Biochemist: The target is an antitoxin Xre/MbcA/ParS-like toxin-binding domain-containing protein from the Telluria group. Its sequence is: MTDKSRTGTGAPRSPRTAPPDPASQAKPASFAELMRLSGGSDAVDAIRIGFPAGMIKDAGIYFGVPAQRIRSIARLPETTAHTLVKRGALMDAAASERMWRLADLMSLAQEIFDDEEAAKAWLRTPNLTFHDTAPMDYLDTEPGAIAVRQVLNAIATGGAL

The starting design is a 92-residue minibinder: MEIREELKEINEAYMKLSEENKKKVIEKLVEVMKSFGFSEEKIRKLKEAIEKNPENFKNVIQFLWVKVKKMEKYRKILKEFFRYVVRIYKRQ

Where does it sit on the target?

Structural biologist: On a site that combines helical residues, including Phe113, Trp122 and Ile155, with loops around Leu128 and Gly158. The binder meets it with helices 1, 3 and 4. All structures and binding effects here are computed predictions, not experimental measurements.

Biochemist: Each variant builds on the best design so far, the baseline. What does Lys58→Arg do in the binder's helix 4?

Structural biologist: It is predicted to impair binding severely. Lysine lies against the target's Leu128 and Thr129, while arginine trades that packing for a hydrogen bond to Thr129, apparently a poor exchange.

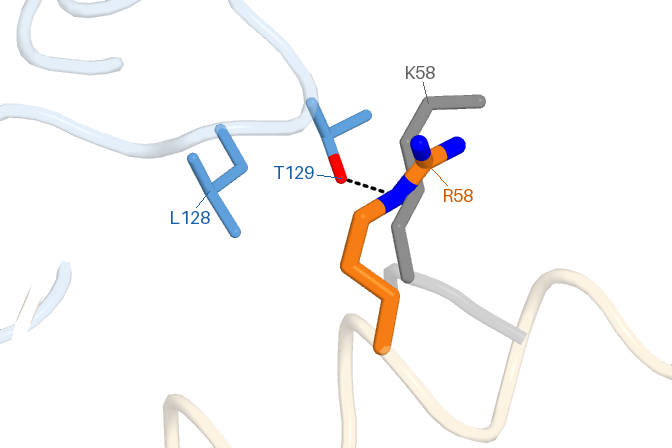
Lys58→Arg beside target Leu128 and Thr129, with the old side chain gray, the new one orange and target residues blue. These views use one predicted model apiece and draw its polar contacts as dashes; the text goes by what most predictions agree on, which may be fewer bonds.

Biochemist: And Glu48→Phe/Gln62→Glu, in helices 3 and 4?

Structural biologist: The pair is predicted to impair binding greatly. Position 48 only grazes the target either way. Glu62 keeps glutamine's hydrogen bond to the target's Leu128 backbone but loses that to Asn127. Replacing a neutral amide with a charge may be costly, though neither mutation is isolated.

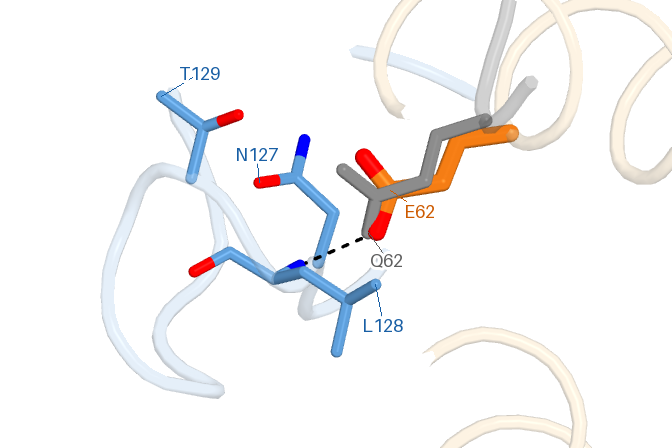
Gln62→Glu with target Asn127, Leu128 and Thr129.

Biochemist: What about Lys52→Val in helix 3?

Structural biologist: This is predicted to improve binding and becomes the baseline. Lysine rests against the target's Gly159, whereas valine only brushes Gly158, so the contacts don't explain the gain.

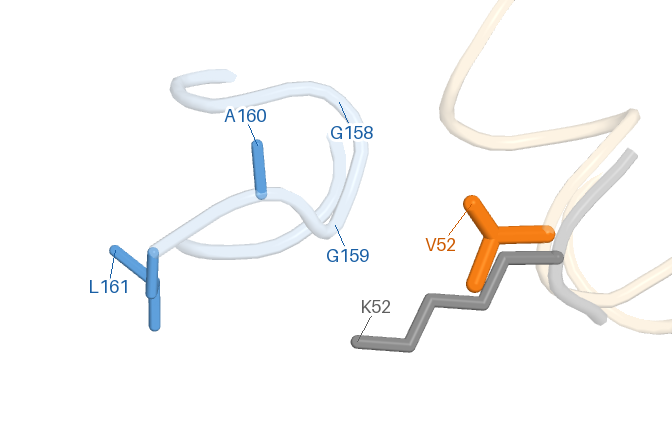
Lys52→Val near target Gly158 through Leu161.

Biochemist: How does Lys58→Met/Gln62→Asp fare?

Structural biologist: It is predicted to impair binding sharply, and the binder cannot be placed reliably. Both original residues engage the target's loop around Leu128. Methionine removes a positive charge and aspartate is shorter than glutamine and negative; either could be responsible.

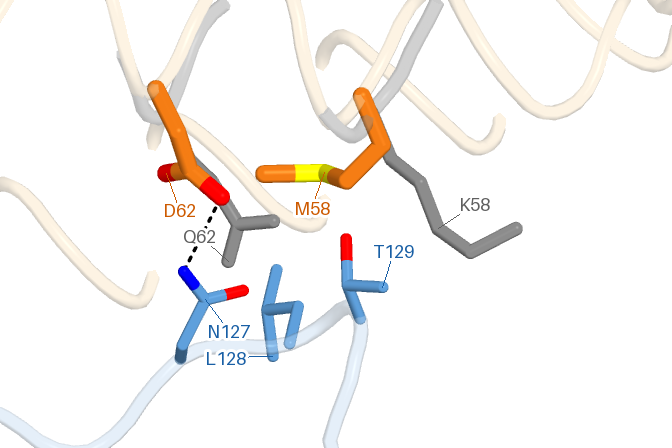
Lys58→Met/Gln62→Asp with target Asn127, Leu128 and Thr129.

Biochemist: And Arg4→Gln in helix 1?

Structural biologist: Predicted binding is about unchanged, so Arg4 stays. Its salt bridge to the target's Asp132 gives way to packing against Pro126. Binder Gln62 also leaves Asn127 and Leu128 to hydrogen-bond with the Pro126 backbone, suggesting that this loop can be held in different ways.

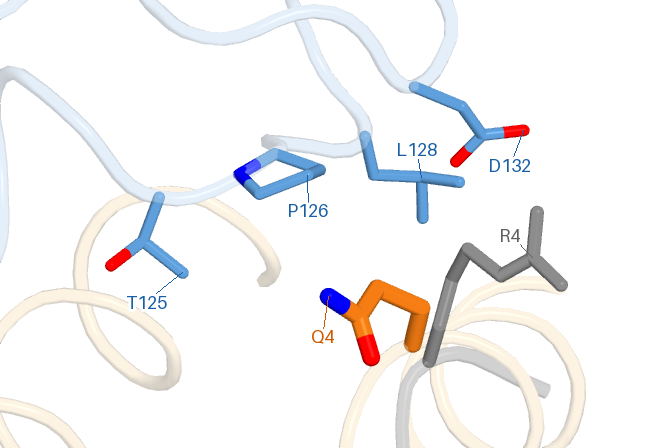
Arg4→Gln with target Pro126, Leu128 and Asp132.

Biochemist: What happens with Leu46→Glu in helix 3?

Structural biologist: That is predicted to impair binding heavily, leaving no dependable model of the complex. Leucine sits against the target's Ile155, a nonpolar partner that probably cannot compensate a carboxylate for losing its water.

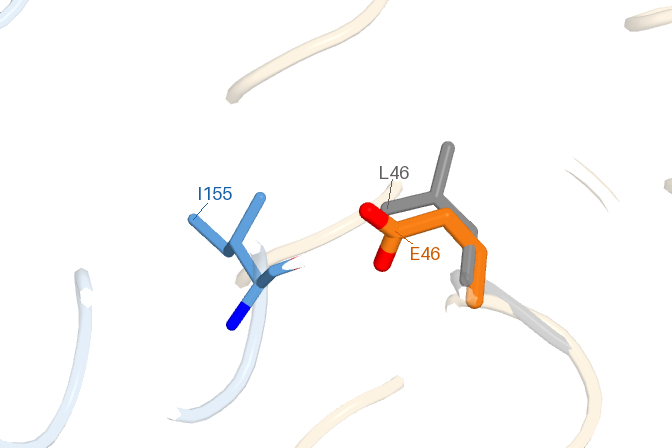
Leu46→Glu, overlaid on the earlier design's pose, beside target Ile155.

Biochemist: And Asn59→Ala/Lys67→Ser, both in helix 4?

Structural biologist: Together they are predicted to impair binding greatly, and the binder's position becomes uncertain. Asn59 hydrogen-bonds to the target's Thr129 and touches Val151, while Lys67 bonds to the Phe113 backbone. Alanine's side chain cannot hydrogen-bond and serine has little reach, but their effects can't be separated.

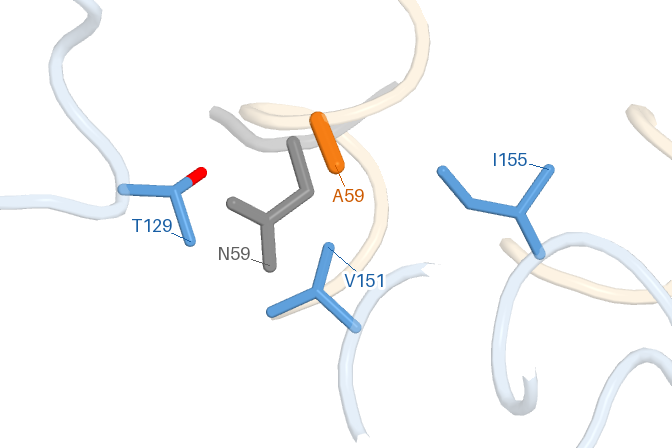
Asn59→Ala with target Thr129, Val151 and Ile155.

Biochemist: What of Asn56→Ser/Gln62→His, in the same helix?

Structural biologist: This variant is predicted to impair binding severely, with no trustworthy placement. Asn56 hardly reaches the target's Ala154, whereas Gln62 hydrogen-bonds to Asn127 and the Leu128 backbone. That makes position 62 the likelier cause, though only by inference.

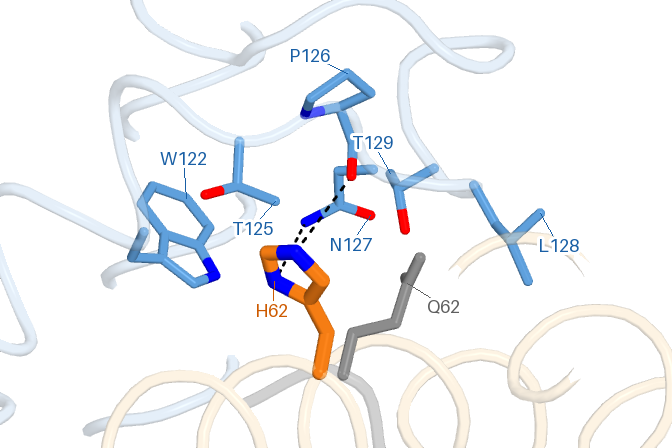
Gln62→His with target Trp122 and Thr125 through Thr129.

Biochemist: How about Phe63→Trp in helix 4?

Structural biologist: It is predicted to impair binding. Either ring lies against the target's Phe113 and Ile155, but binder Arg4 loses its salt bridge to Asp132. The bulkier indole may shift how the binder sits.

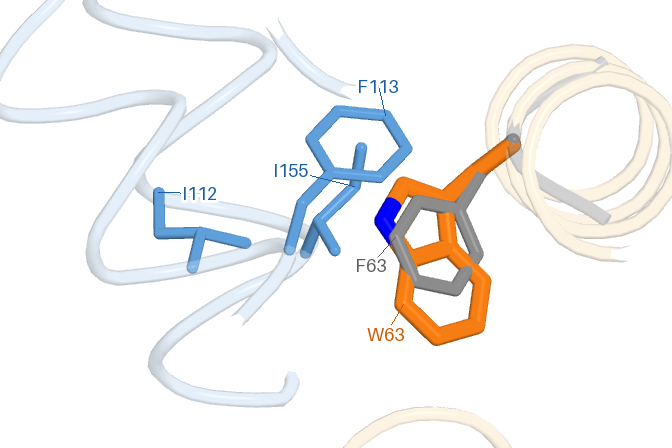
Phe63→Trp with target Ile112, Phe113 and Ile155.

Biochemist: And Lys67→Thr alone?

Structural biologist: It is predicted to impair binding by a wide margin. Lysine donates a hydrogen bond to the target's Phe113 backbone, while threonine scarcely reaches that residue. A long donor seems to matter, which also fits the variant containing Ser67.

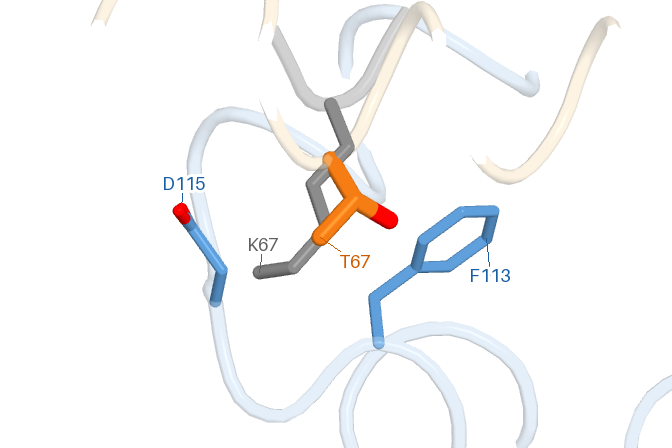
Lys67→Thr with target Phe113 and Asp115.

Biochemist: What does Leu46→Ser do?

Structural biologist: Like glutamate, serine is predicted to impair binding greatly, and the complex is again uncertain. Since serine is neutral, the shared problem is probably the loss of leucine's nonpolar bulk against the target's Ile155.

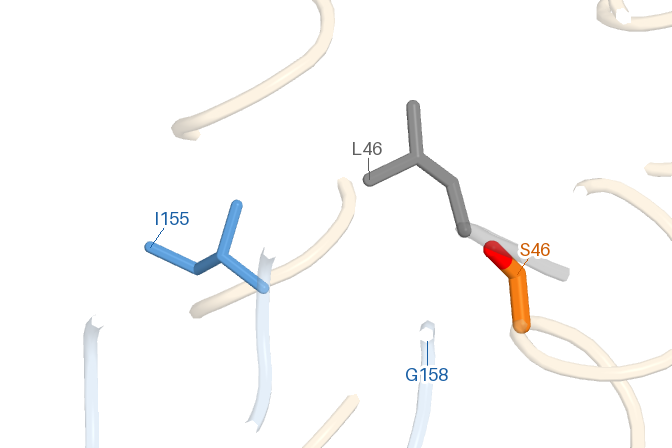
Leu46→Ser with target Ile155 and Gly158.

Biochemist: And Asn56→Leu/Val66→Glu, in helix 4?

Structural biologist: These are predicted to impair binding drastically, with no reliable arrangement to inspect. Asn56 is peripheral, but Val66 nestles among the target's Phe113, Ala118, Ala121 and Trp122. A negative charge in that nonpolar patch is a plausible cause, though Leu56 may contribute.

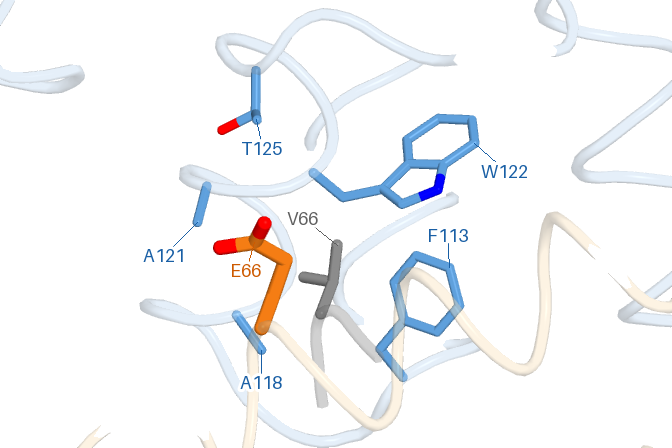
Val66→Glu with target Phe113, Ala118, Ala121 and Trp122.

Biochemist: What about Lys8→Arg in helix 1?

Structural biologist: It is predicted to improve binding, and joins Val52 in the baseline. Arginine keeps the contact with the target's Leu128 and adds a salt bridge to Asp132. Binder Arg4 and Leu7 also settle against Leu128, and Arg4 against Asn127. This closer fit may outweigh binder Gln62 losing its hydrogen bonds to that loop.

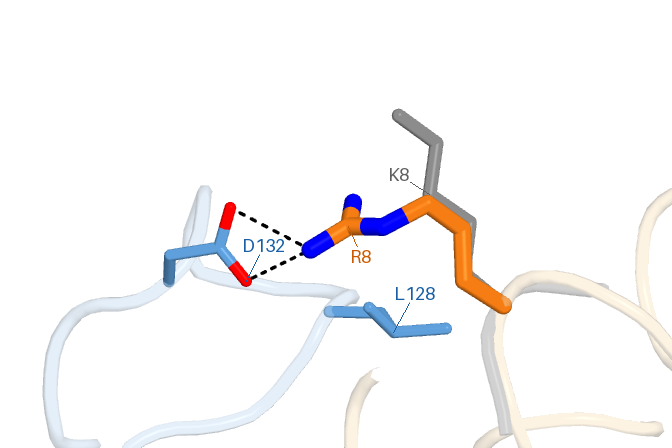
Lys8→Arg with target Leu128 and Asp132.

Biochemist: And Phe63→Tyr?

Structural biologist: Binding is predicted to stay much the same, so Phe63 remains. Tyrosine meets the target's Phe113 and Ile155 just as phenylalanine does. The site seems to accept an added hydroxyl more readily than tryptophan's larger ring system.

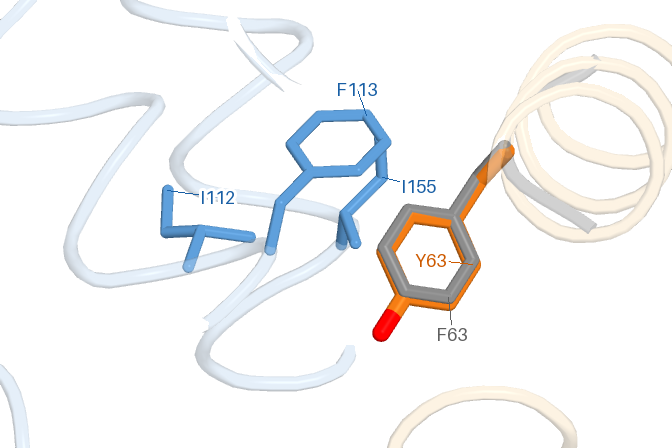
Phe63→Tyr with target Ile112, Phe113 and Ile155.

Biochemist: How does Lys42→Arg/Val66→His fare, in helices 3 and 4?

Structural biologist: The pair is predicted to improve binding, and both mutations enter the baseline. Lys42 only skims the target, whereas arginine hydrogen-bonds to its Ile112 backbone. His66 keeps valine's contacts with target Ala121 and Trp122, giving up Phe113 and Ala118 for Thr125. Binder Gln62 regains its loop hydrogen bonds, although binder Glu5 now lies near the like-charged Asp132. Neither mutation can be credited alone.

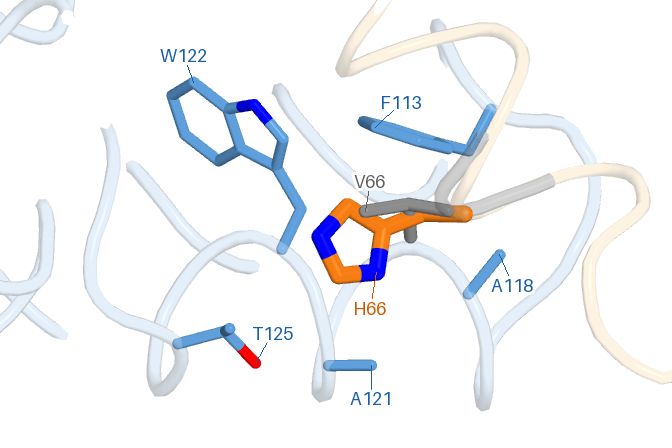
Val66→His with target Phe113, Ala118, Ala121, Trp122 and Thr125.

Biochemist: What does Lys58→Arg do on this baseline?

Structural biologist: Again it is predicted to impair binding severely, now without a credible placement. Arginine preserves the charge, so lysine's slimmer shape against the target's Leu128 and Thr129 may be what counts.

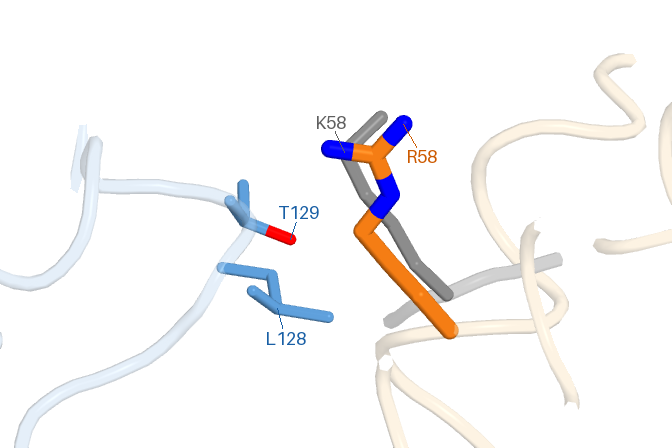
Lys58→Arg with target Leu128 and Thr129.

Biochemist: And Arg8→Tyr/Glu48→Lys?

Structural biologist: Predicted binding hardly moves, and the baseline stands. Tyr8 still touches the target's Leu128 but lacks the Asp132 salt bridge, while position 48 stays against Gly158. Binder Met1 and Asn11 gain contacts with target Thr125 and Leu128, respectively, as Arg4 loses its loop packing. These changes may offset one another.

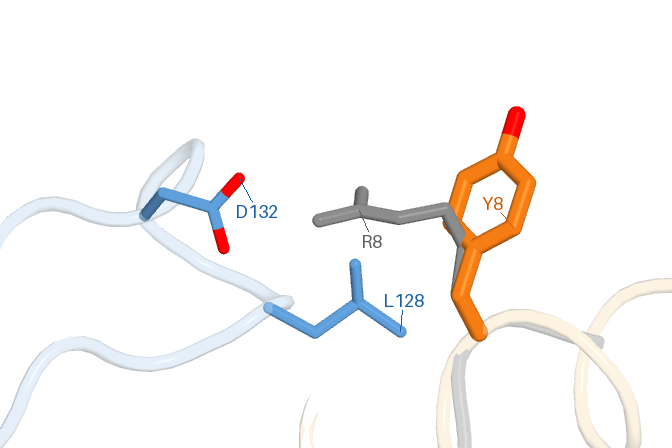
Arg8→Tyr with target Leu128 and Asp132.

Biochemist: Which design comes out best overall?

Structural biologist: The one carrying Lys8→Arg/Lys42→Arg/Lys52→Val/Val66→His, a combination predicted to improve binding greatly over the start, with a confidently modelled interface. Its sequence is: MEIREELREINEAYMKLSEENKKKVIEKLVEVMKSFGFSEERIRKLKEAIEVNPENFKNVIQFLWHKVKKMEKYRKILKEFFRYVVRIYKRQ

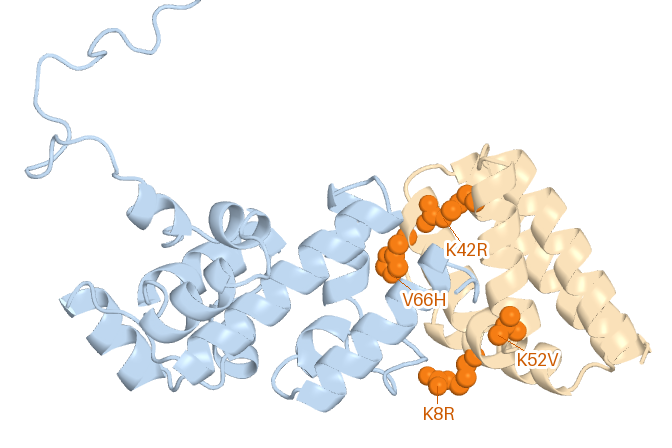
The whole final complex, with the target pale blue, the binder pale orange and side chains that differ from the start as orange spheres.

Biochemist: So what does this target want from a binder?

Structural biologist: The predictions favor a nonpolar center, with binder Leu46 against target Ile155 and phenylalanine or tyrosine at 63 against Phe113 and Ile155. Beside it, they favor a long hydrogen-bond donor, Lys67, reaching the target's backbone. Arg42 and His66 are favored as a pair, and Val52 for reasons the contacts leave open.

Along the target's loop from Pro126 to Asp132, the favored binder has Lys58 for packing, the neutral amides Asn59 and Gln62 for hydrogen bonds, and arginines at 4 and 8 facing Asp132. The case for the amides rests on paired mutations, and neither salt bridge appears indispensable.

The predictions argue against glutamate or serine at binder position 46, arginine at 58, tryptophan at 63 and a short side chain at 67. More tentatively, they also disfavor acidic residues at 62 and 66, and histidine at 62.